# Side-chain requirements of a minibinder against a secondary thiamine-phosphate synthase enzyme

A single tryptophan stands out in the binding site of this target, a secondary thiamine-phosphate synthase enzyme from Neoptera. It lies on a β-strand beside a helix, in a site built mostly from strands. Substitutions in a 63-residue minibinder are examined here one at a time, and each candidate is compared with the current lead, the best design up to that point. Every statement about binding rests on a computed assessment of a modelled interface, so neither structures nor outcomes are measured.

Target sequence: MALFYFTVLHTSASLALNESWDPDVRDDMEMMLNKIVPEGLPYRHSCEGPDDMPAHVKACFLGSSLTIPITDGKLSLGTWQGVWLCEHRDQAGSRKLVITLSGCPRETARSPLSPVSPIASTSS

Starting binder: GITKTVTATLKLKGAPFFVFDFEFDEDEQKFYSYHRGNLILIIDLKKEEVEYPRDPTVNDENQ

Here is the predicted structure of the unmutated complex.
Amino acid sequence: MALFYFTVLHTSASLALNESWDPDVRDDMEMMLNKIVPEGLPYRHSCEGPDDMPAHVKACFLGSSLTIPITDGKLSLGTWQGVWLCEHRDQAGSRKLVITLSGCPRETARSPLSPVSPIASTSS
Amino acid sequence: GITKTVTATLKLKGAPFFVFDFEFDEDEQKFYSYHRGNLILIIDLKKEEVEYPRDPTVNDENQ
Repeated sequence: MALFYFTVLHTSASLALNESWDPDVRDDMEMMLNKIVPEGLPYRHSCEGPDDMPAHVKACFLGSSLTIPITDGKLSLGTWQGVWLCEHRDQAGSRKLVITLSGCPRETARSPLSPVSPIASTSS
Repeated sequence: GITKTVTATLKLKGAPFFVFDFEFDEDEQKFYSYHRGNLILIIDLKKEEVEYPRDPTVNDENQ
């Protein structure tokens, strides 16, 4: 068994697990995030343009890291789950995504049917 | 425990959301990351390297 860890190294971009199949979900998410966190409010952090403070807020709401188990050589995702990289700035440069795998190779994974020496107490 | 870490760099053009599909090849210890059916990243865990089979620039006009 292994864990797959994703992190985005930015304060104005985020990671999420959400629906991968229907593109309308992404459009609706963008519409709602822009409604909840509009540009043009009296944000005090304003020197980096009107989309910067809204991007910080959106990124804080969605989060910057994911932990996903790996079982049977696959990410443990539901059928419709995908990993979203969310860009909240209009004209962002490159974004860094750090990916860490931690755990054992598949051949060291134990079958649940592997016996734990069931006769440990038989020689009493 | 084995820990392997890589860093990928992506530039998103024109799209606020970028959806990754991942396939893991356990035998070769590689992750393959797709965007709209196009392979965009190969993450080699043995070498701890990232390959970019396409231009590292990503955008949403690919359907």

In the starting model, the binder's first strand pairs through backbone hydrogen bonds with the target strand running from R95 to G103. Binder residues P16 to F20, which include the second strand, pair with target V83 to E87, the stretch that carries the tryptophan, W84. Side chains from later strands and loops of the binder meet a nonpolar surface that includes target F4, F6, L75, I99 and L101.

## 1. V19L

The V19L substitution, in the binder's second strand, leaves predicted affinity about the same. Valine rests against target S20, R26 and W84, and leucine meets the same residues. The longer side chain finds no new partner, and the starting design remains the current lead.

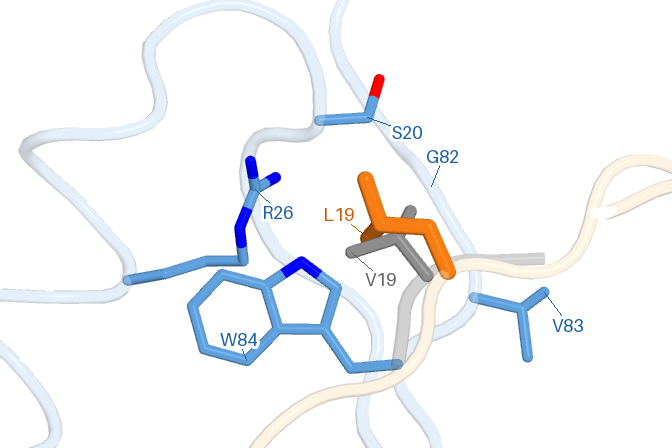
Binder V19L beside target S20, R26 and W84, with the old side chain in gray, the new one in orange and target residues in blue. The close-ups each come from a single predicted structure, whose polar contacts are dashed; the discussion ignores those that don't recur across predictions.

## 2. F17Y

With F17Y, also in the second strand, computed binding holds steady. The phenylalanine lies between R26, M29, E30 and L33 of the target helix and W84 and C86 of the adjoining strand. Tyrosine adds a hydrogen bond to the backbone of target E30 but no longer reaches L33, and binder I2 loses contact with target P105. Gains and losses may cancel, and F17 stays.

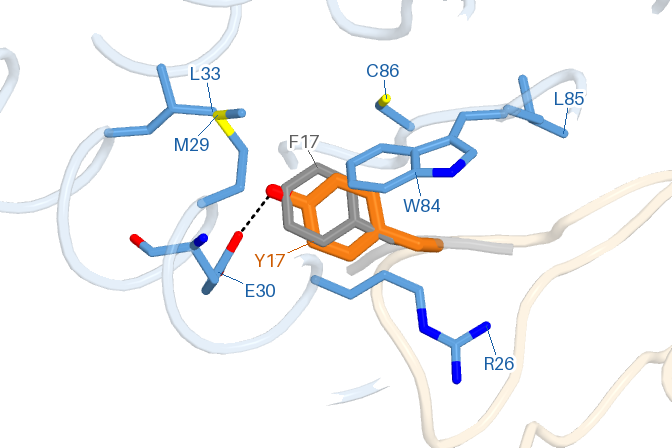
Binder F17Y among target R26, M29, E30, L33, W84 and C86.

## 3. A8I

Predicted affinity increases sharply with A8I, in the first strand. Alanine engages target L97 only through backbone hydrogen bonding. Isoleucine keeps that pairing and also presses its side chain against target F6 and L97. Nearby, binder F22 shifts from target V83 to I99, while binder T7 and F20 lose their respective contacts with target K96 and L97.

A β-branched hydrophobic residue suits a strand, and here it probably fills nonpolar space that alanine leaves empty. This candidate becomes the current lead.

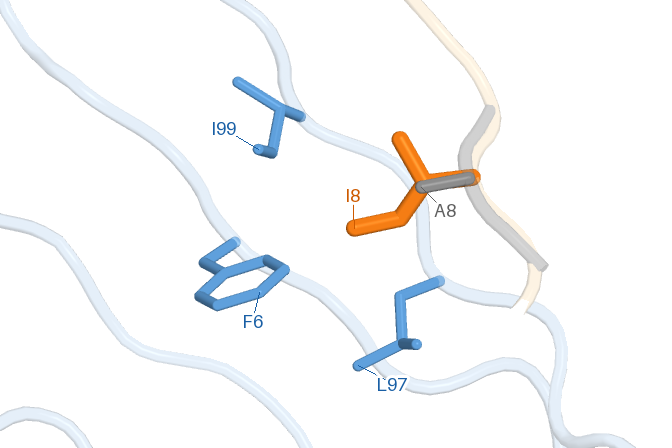
Binder A8I with target F6, L97 and I99.

## 4. F17Y alongside I8

Repeated on the lead that carries I8, F17Y makes no appreciable difference in silico. Tyrosine now forms hydrogen bonds with both the backbone and the side chain of target E30, keeps R26, W84 and C86 as neighbours, and gives up M29. The new bonds may only repay the cost of taking a hydroxyl group out of water. The substitution is not retained.

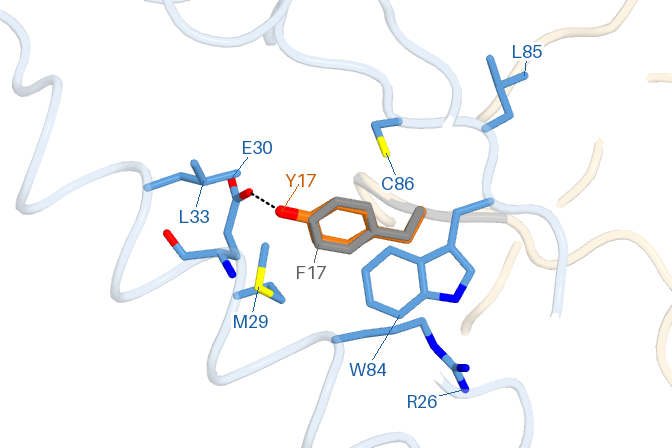
Binder F17Y in the I8 background, with target R26, M29, E30, W84 and C86.

## 5. F18W

The candidate bearing F18W, in the second strand, underperforms in silico. Both residues pair with target L85 through the backbone, so the local contacts do not explain the decline. Elsewhere, binder I8 exchanges target F6 and L97 for I99, binder L10 moves from target L85 to L97, and binder F22 gains target V83. The bulkier indole may disturb the surrounding packing, and the lead keeps F18.

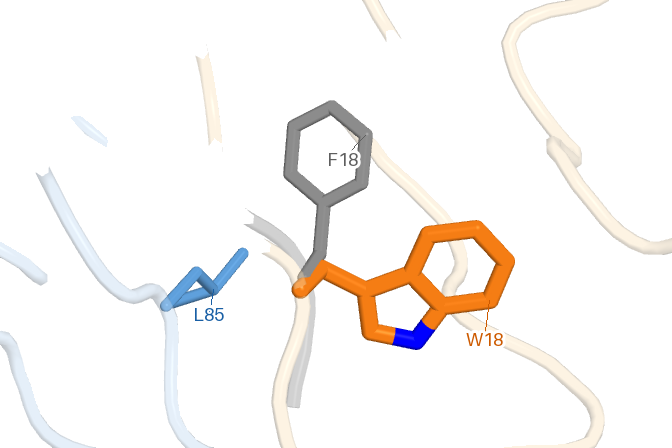
Binder F18W next to target L85.

## 6. I43V

Shortening a fifth-strand side chain through I43V has little effect on computed binding. Isoleucine only grazes target I99 in the current lead, and valine does likewise. The missing methyl group seems to contribute little to the interface, and the lead is unchanged.

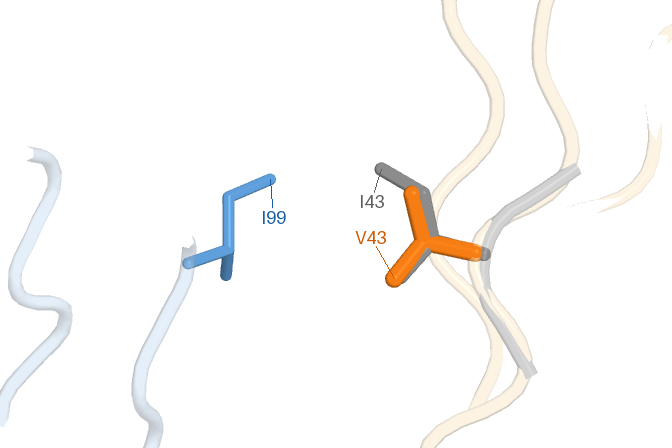
Binder I43V near target I99.

## 7. V19P

Computed binding goes down when V19P places proline in the second strand. Proline still touches target S20 and R26 but loses the contact with W84 that both valine and leucine make. Among other shifts, binder K11 parts from target S94. Lost packing against the tryptophan and proline's poor fit to a strand are both plausible causes, and V19 is kept.

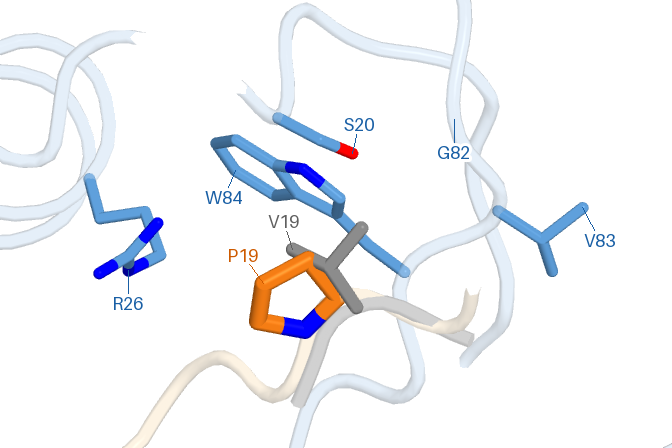
Binder V19P with target S20, R26 and W84.

## 8. V6R

V6R, in the first strand, is expected to reduce affinity greatly. Arginine preserves valine's backbone pairing with target I99. Farther away, binder L10 trades target L85 for L97, and binder R36 comes close to the similarly charged target R26.

These shifts do not clearly account for so large a loss. Because side chains alternate along a strand, position 6 should share a face with binder I8, where a long, charged group would probably be ill suited to the nonpolar surroundings. The candidate is set aside.

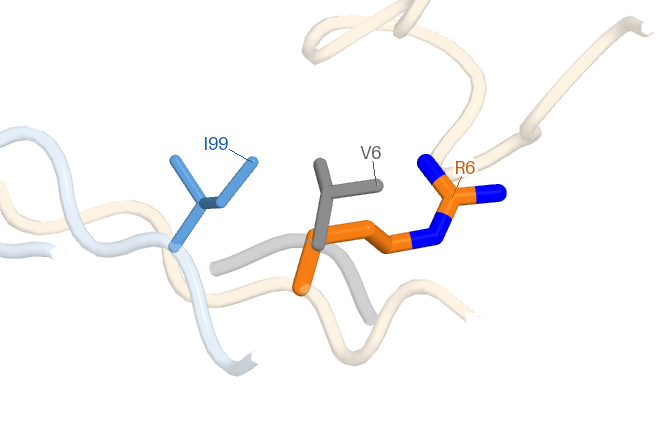
Binder V6R opposite target I99.

## 9. F22I

Predicted affinity decreases steeply with F22I, in the third strand. In the current lead, the phenylalanine ring spans target F4, F6, L75 and I99, whereas isoleucine reaches only L75. Hydrophobic character alone appears insufficient here, and the length and flat face of the ring are the likely advantage. F22 remains in place.

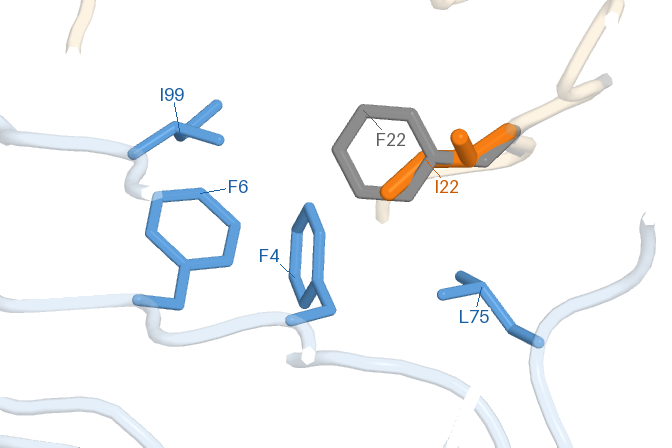
Binder F22I among target F4, F6, L75 and I99.

## 10. L12A

L12A, in the loop after the first strand, is expected to reduce affinity. Leucine lies against target L85 and E87, while alanine retains only E87. Binder L10 also leaves target L85, and binder K11 and F20 lose target S94 and F6, respectively. Poorer coverage of the nonpolar L85 side chain is a reasonable explanation, and the substitution is dropped.

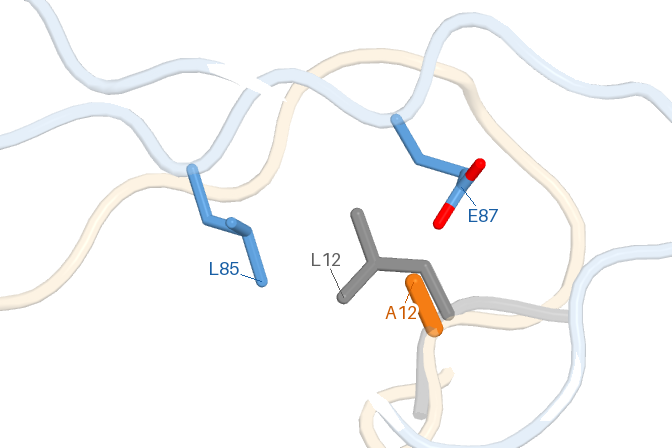
Binder L12A with target L85 and E87.

## 11. T9E

The T9E candidate performs on a par with the current lead in silico. This first-strand threonine makes only glancing contact with target S94, R95 and K96. Glutamate settles against K96, but the model shows no salt bridge despite the opposite charges. The position probably faces solvent, where such an encounter is worth little, and T9 stays.

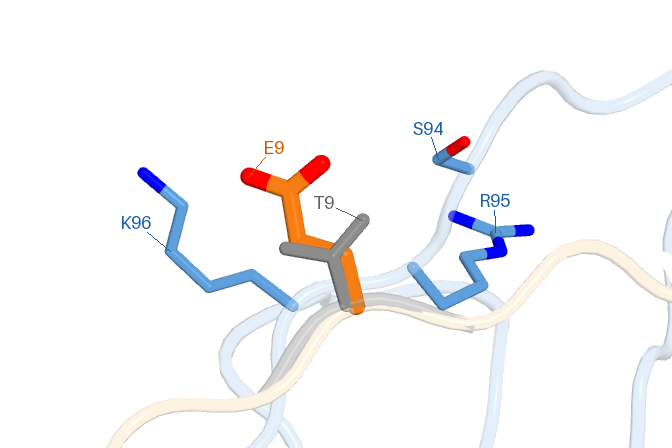
Binder T9E alongside target S94, R95 and K96.

## 12. L45F

Computed binding goes up with L45F, in the loop after the fifth strand. Leucine touches only target L101, whereas phenylalanine extends across F4, I99 and L101. Other contacts adjust: binder I8 exchanges target F6 for I99, binder F20 exchanges target F6 and L85 for L97, and binder T7 regains target K96.

The larger ring seems to cover more of the hydrophobic surface on the target's strands. This candidate, carrying both A8I and L45F, becomes the current lead.

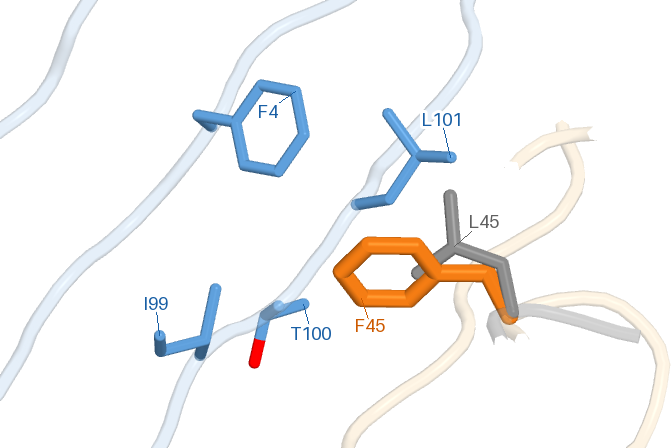
Binder L45F with target F4, I99, T100 and L101.

## 13. I8P

With I8P in the first strand, the design underperforms in silico by a wide margin. The contacts offer no clear reason, since proline retains packing against target L97 and I99 and a backbone hydrogen bond with L97. Proline has no amide hydrogen to donate, however, and its ring restricts the backbone, so it probably strains the strand pairing. The lead keeps I8.

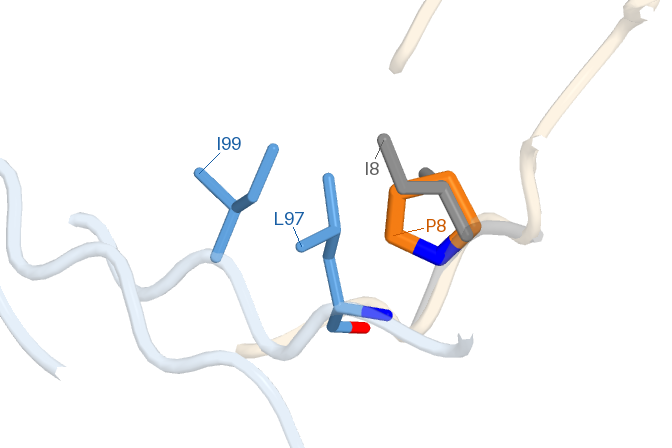
Binder I8P opposite target L97 and I99.

## 14. I8A

Restoring the original residue through I8A sends computed binding far down. Backbone pairing with target L97 survives, but the side-chain contacts with L97 and I99 disappear. Binder F20 and F22 pick up target L85 and F6, respectively, apparently without making up the loss. The reversal mirrors candidate 3 and suggests that isoleucine's packing still matters when F45 is present, so I8 stays.

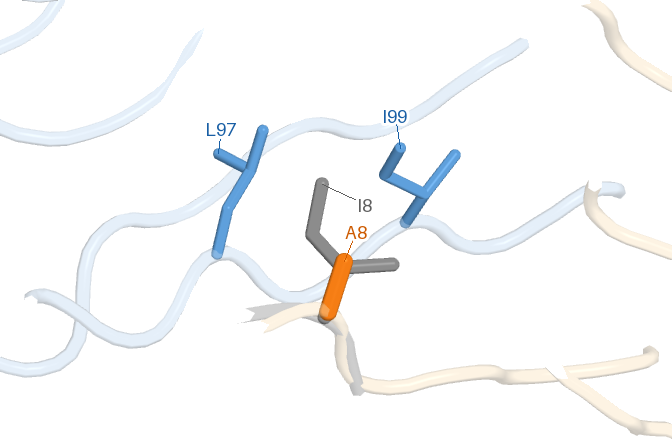
Binder I8A with target L97 and I99.

## 15. V6E

A large decrease in predicted affinity follows V6E, in the first strand. Glutamate maintains the backbone pairing with target I99, but binder F45 loses its contact with that residue and binder F24 loses target L75. Since arginine also fares badly here, the sign of the charge is unlikely to be the issue. The position more probably favors a compact, nonpolar, strand-forming residue, and V6 is retained.

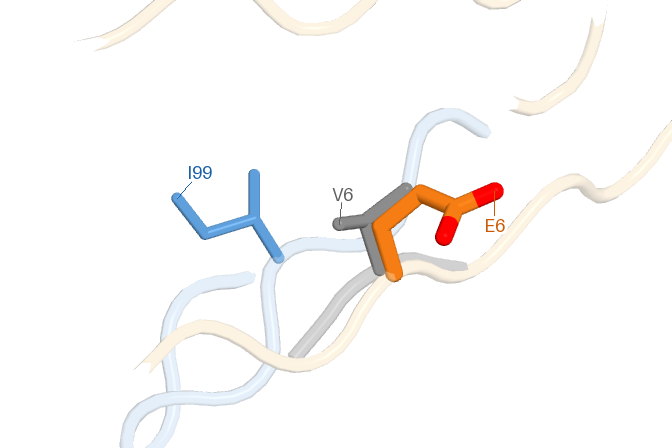
Binder V6E opposite target I99.

## 16. F20N

F20N, in the loop just beyond the second strand, is expected to reduce affinity severely. Phenylalanine pairs with the backbone of target V83 and lays its ring against V83 and L97. Asparagine preserves only the backbone interaction. A small polar amide presumably cannot replace the ring between these aliphatic side chains, even though binder F22 gains target F6 and V83. The current lead stands.

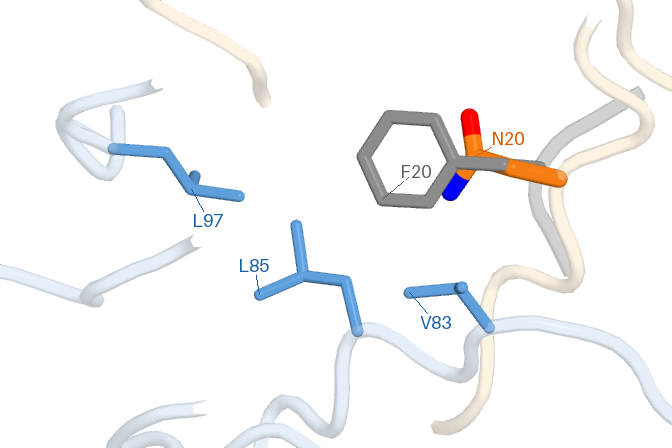
Binder F20N with target V83, L85 and L97.

## 17. F18P

Computed binding goes down markedly with F18P, in the second strand. Proline keeps a backbone hydrogen bond with target L85 and even adds packing against it, while binder T7 and F24 lose target K96 and L75, respectively. The contacts alone do not explain the size of the drop. As at position 8, proline may compromise a paired strand, a different liability from the bulk of tryptophan. The substitution is not carried forward.

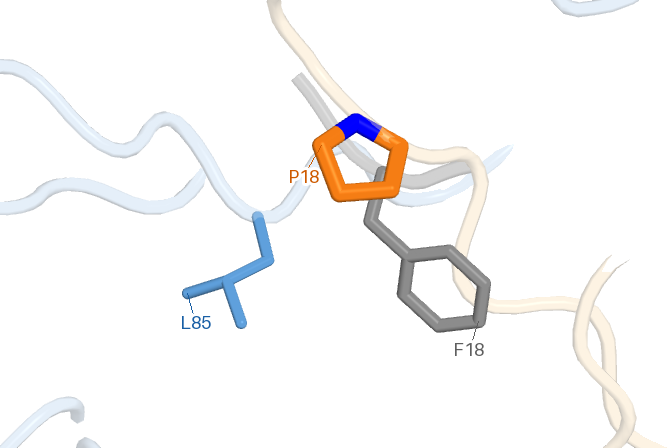
Binder F18P next to target L85.

## The resulting design and what the target favors

The best design overall is candidate 12, which differs from the start by A8I and L45F. It far outperforms the starting binder in silico, and its interface is predicted with confidence.

Final binder: GITKTVTITLKLKGAPFFVFDFEFDEDEQKFYSYHRGNLILIIDFKKEEVEYPRDPTVNDENQ

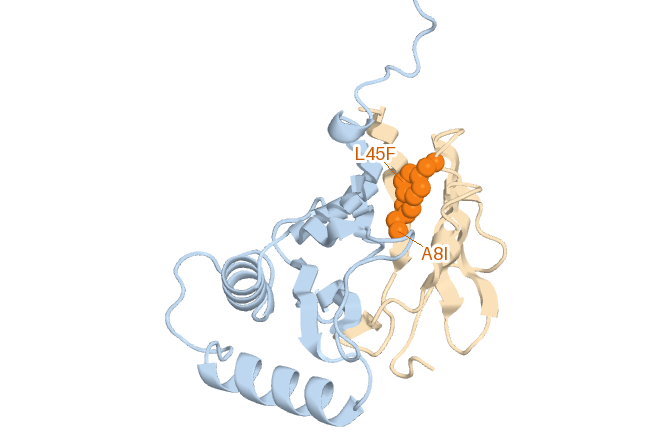
The whole final complex, with the target in pale blue, the binder in pale orange and the substituted binder side chains I8 and F45 as orange spheres.

The predictions favor a binder that pairs its backbone with two target segments, R95 to G103 and V83 to E87, and covers the adjacent nonpolar surface with well-fitted side chains. On the binder's first strand, this means a compact hydrophobic residue such as valine at position 6, and isoleucine at position 8 to reach target L97 and I99. Phenylalanine is preferred over the alternatives tried at binder positions 20, 22 and 45, which face target V83 and L97, the area around L75, and the F4, I99 and L101 patch, respectively. Leucine at binder position 12 covers target L85, while either valine or leucine at binder position 19 maintains contact with target W84.

The predictions disfavor proline in the paired strands at binder positions 8, 18 and 19, either charge at position 6, tryptophan in place of F18, and the smaller side chains tried at positions 8, 12, 20 and 22. Tyrosine at 17, glutamate at 9 and valine at 43 are tolerated without benefit. Among these candidates, predicted affinity increases where a larger hydrophobic side chain reaches more of the target's nonpolar surface while the strand pairing stays intact.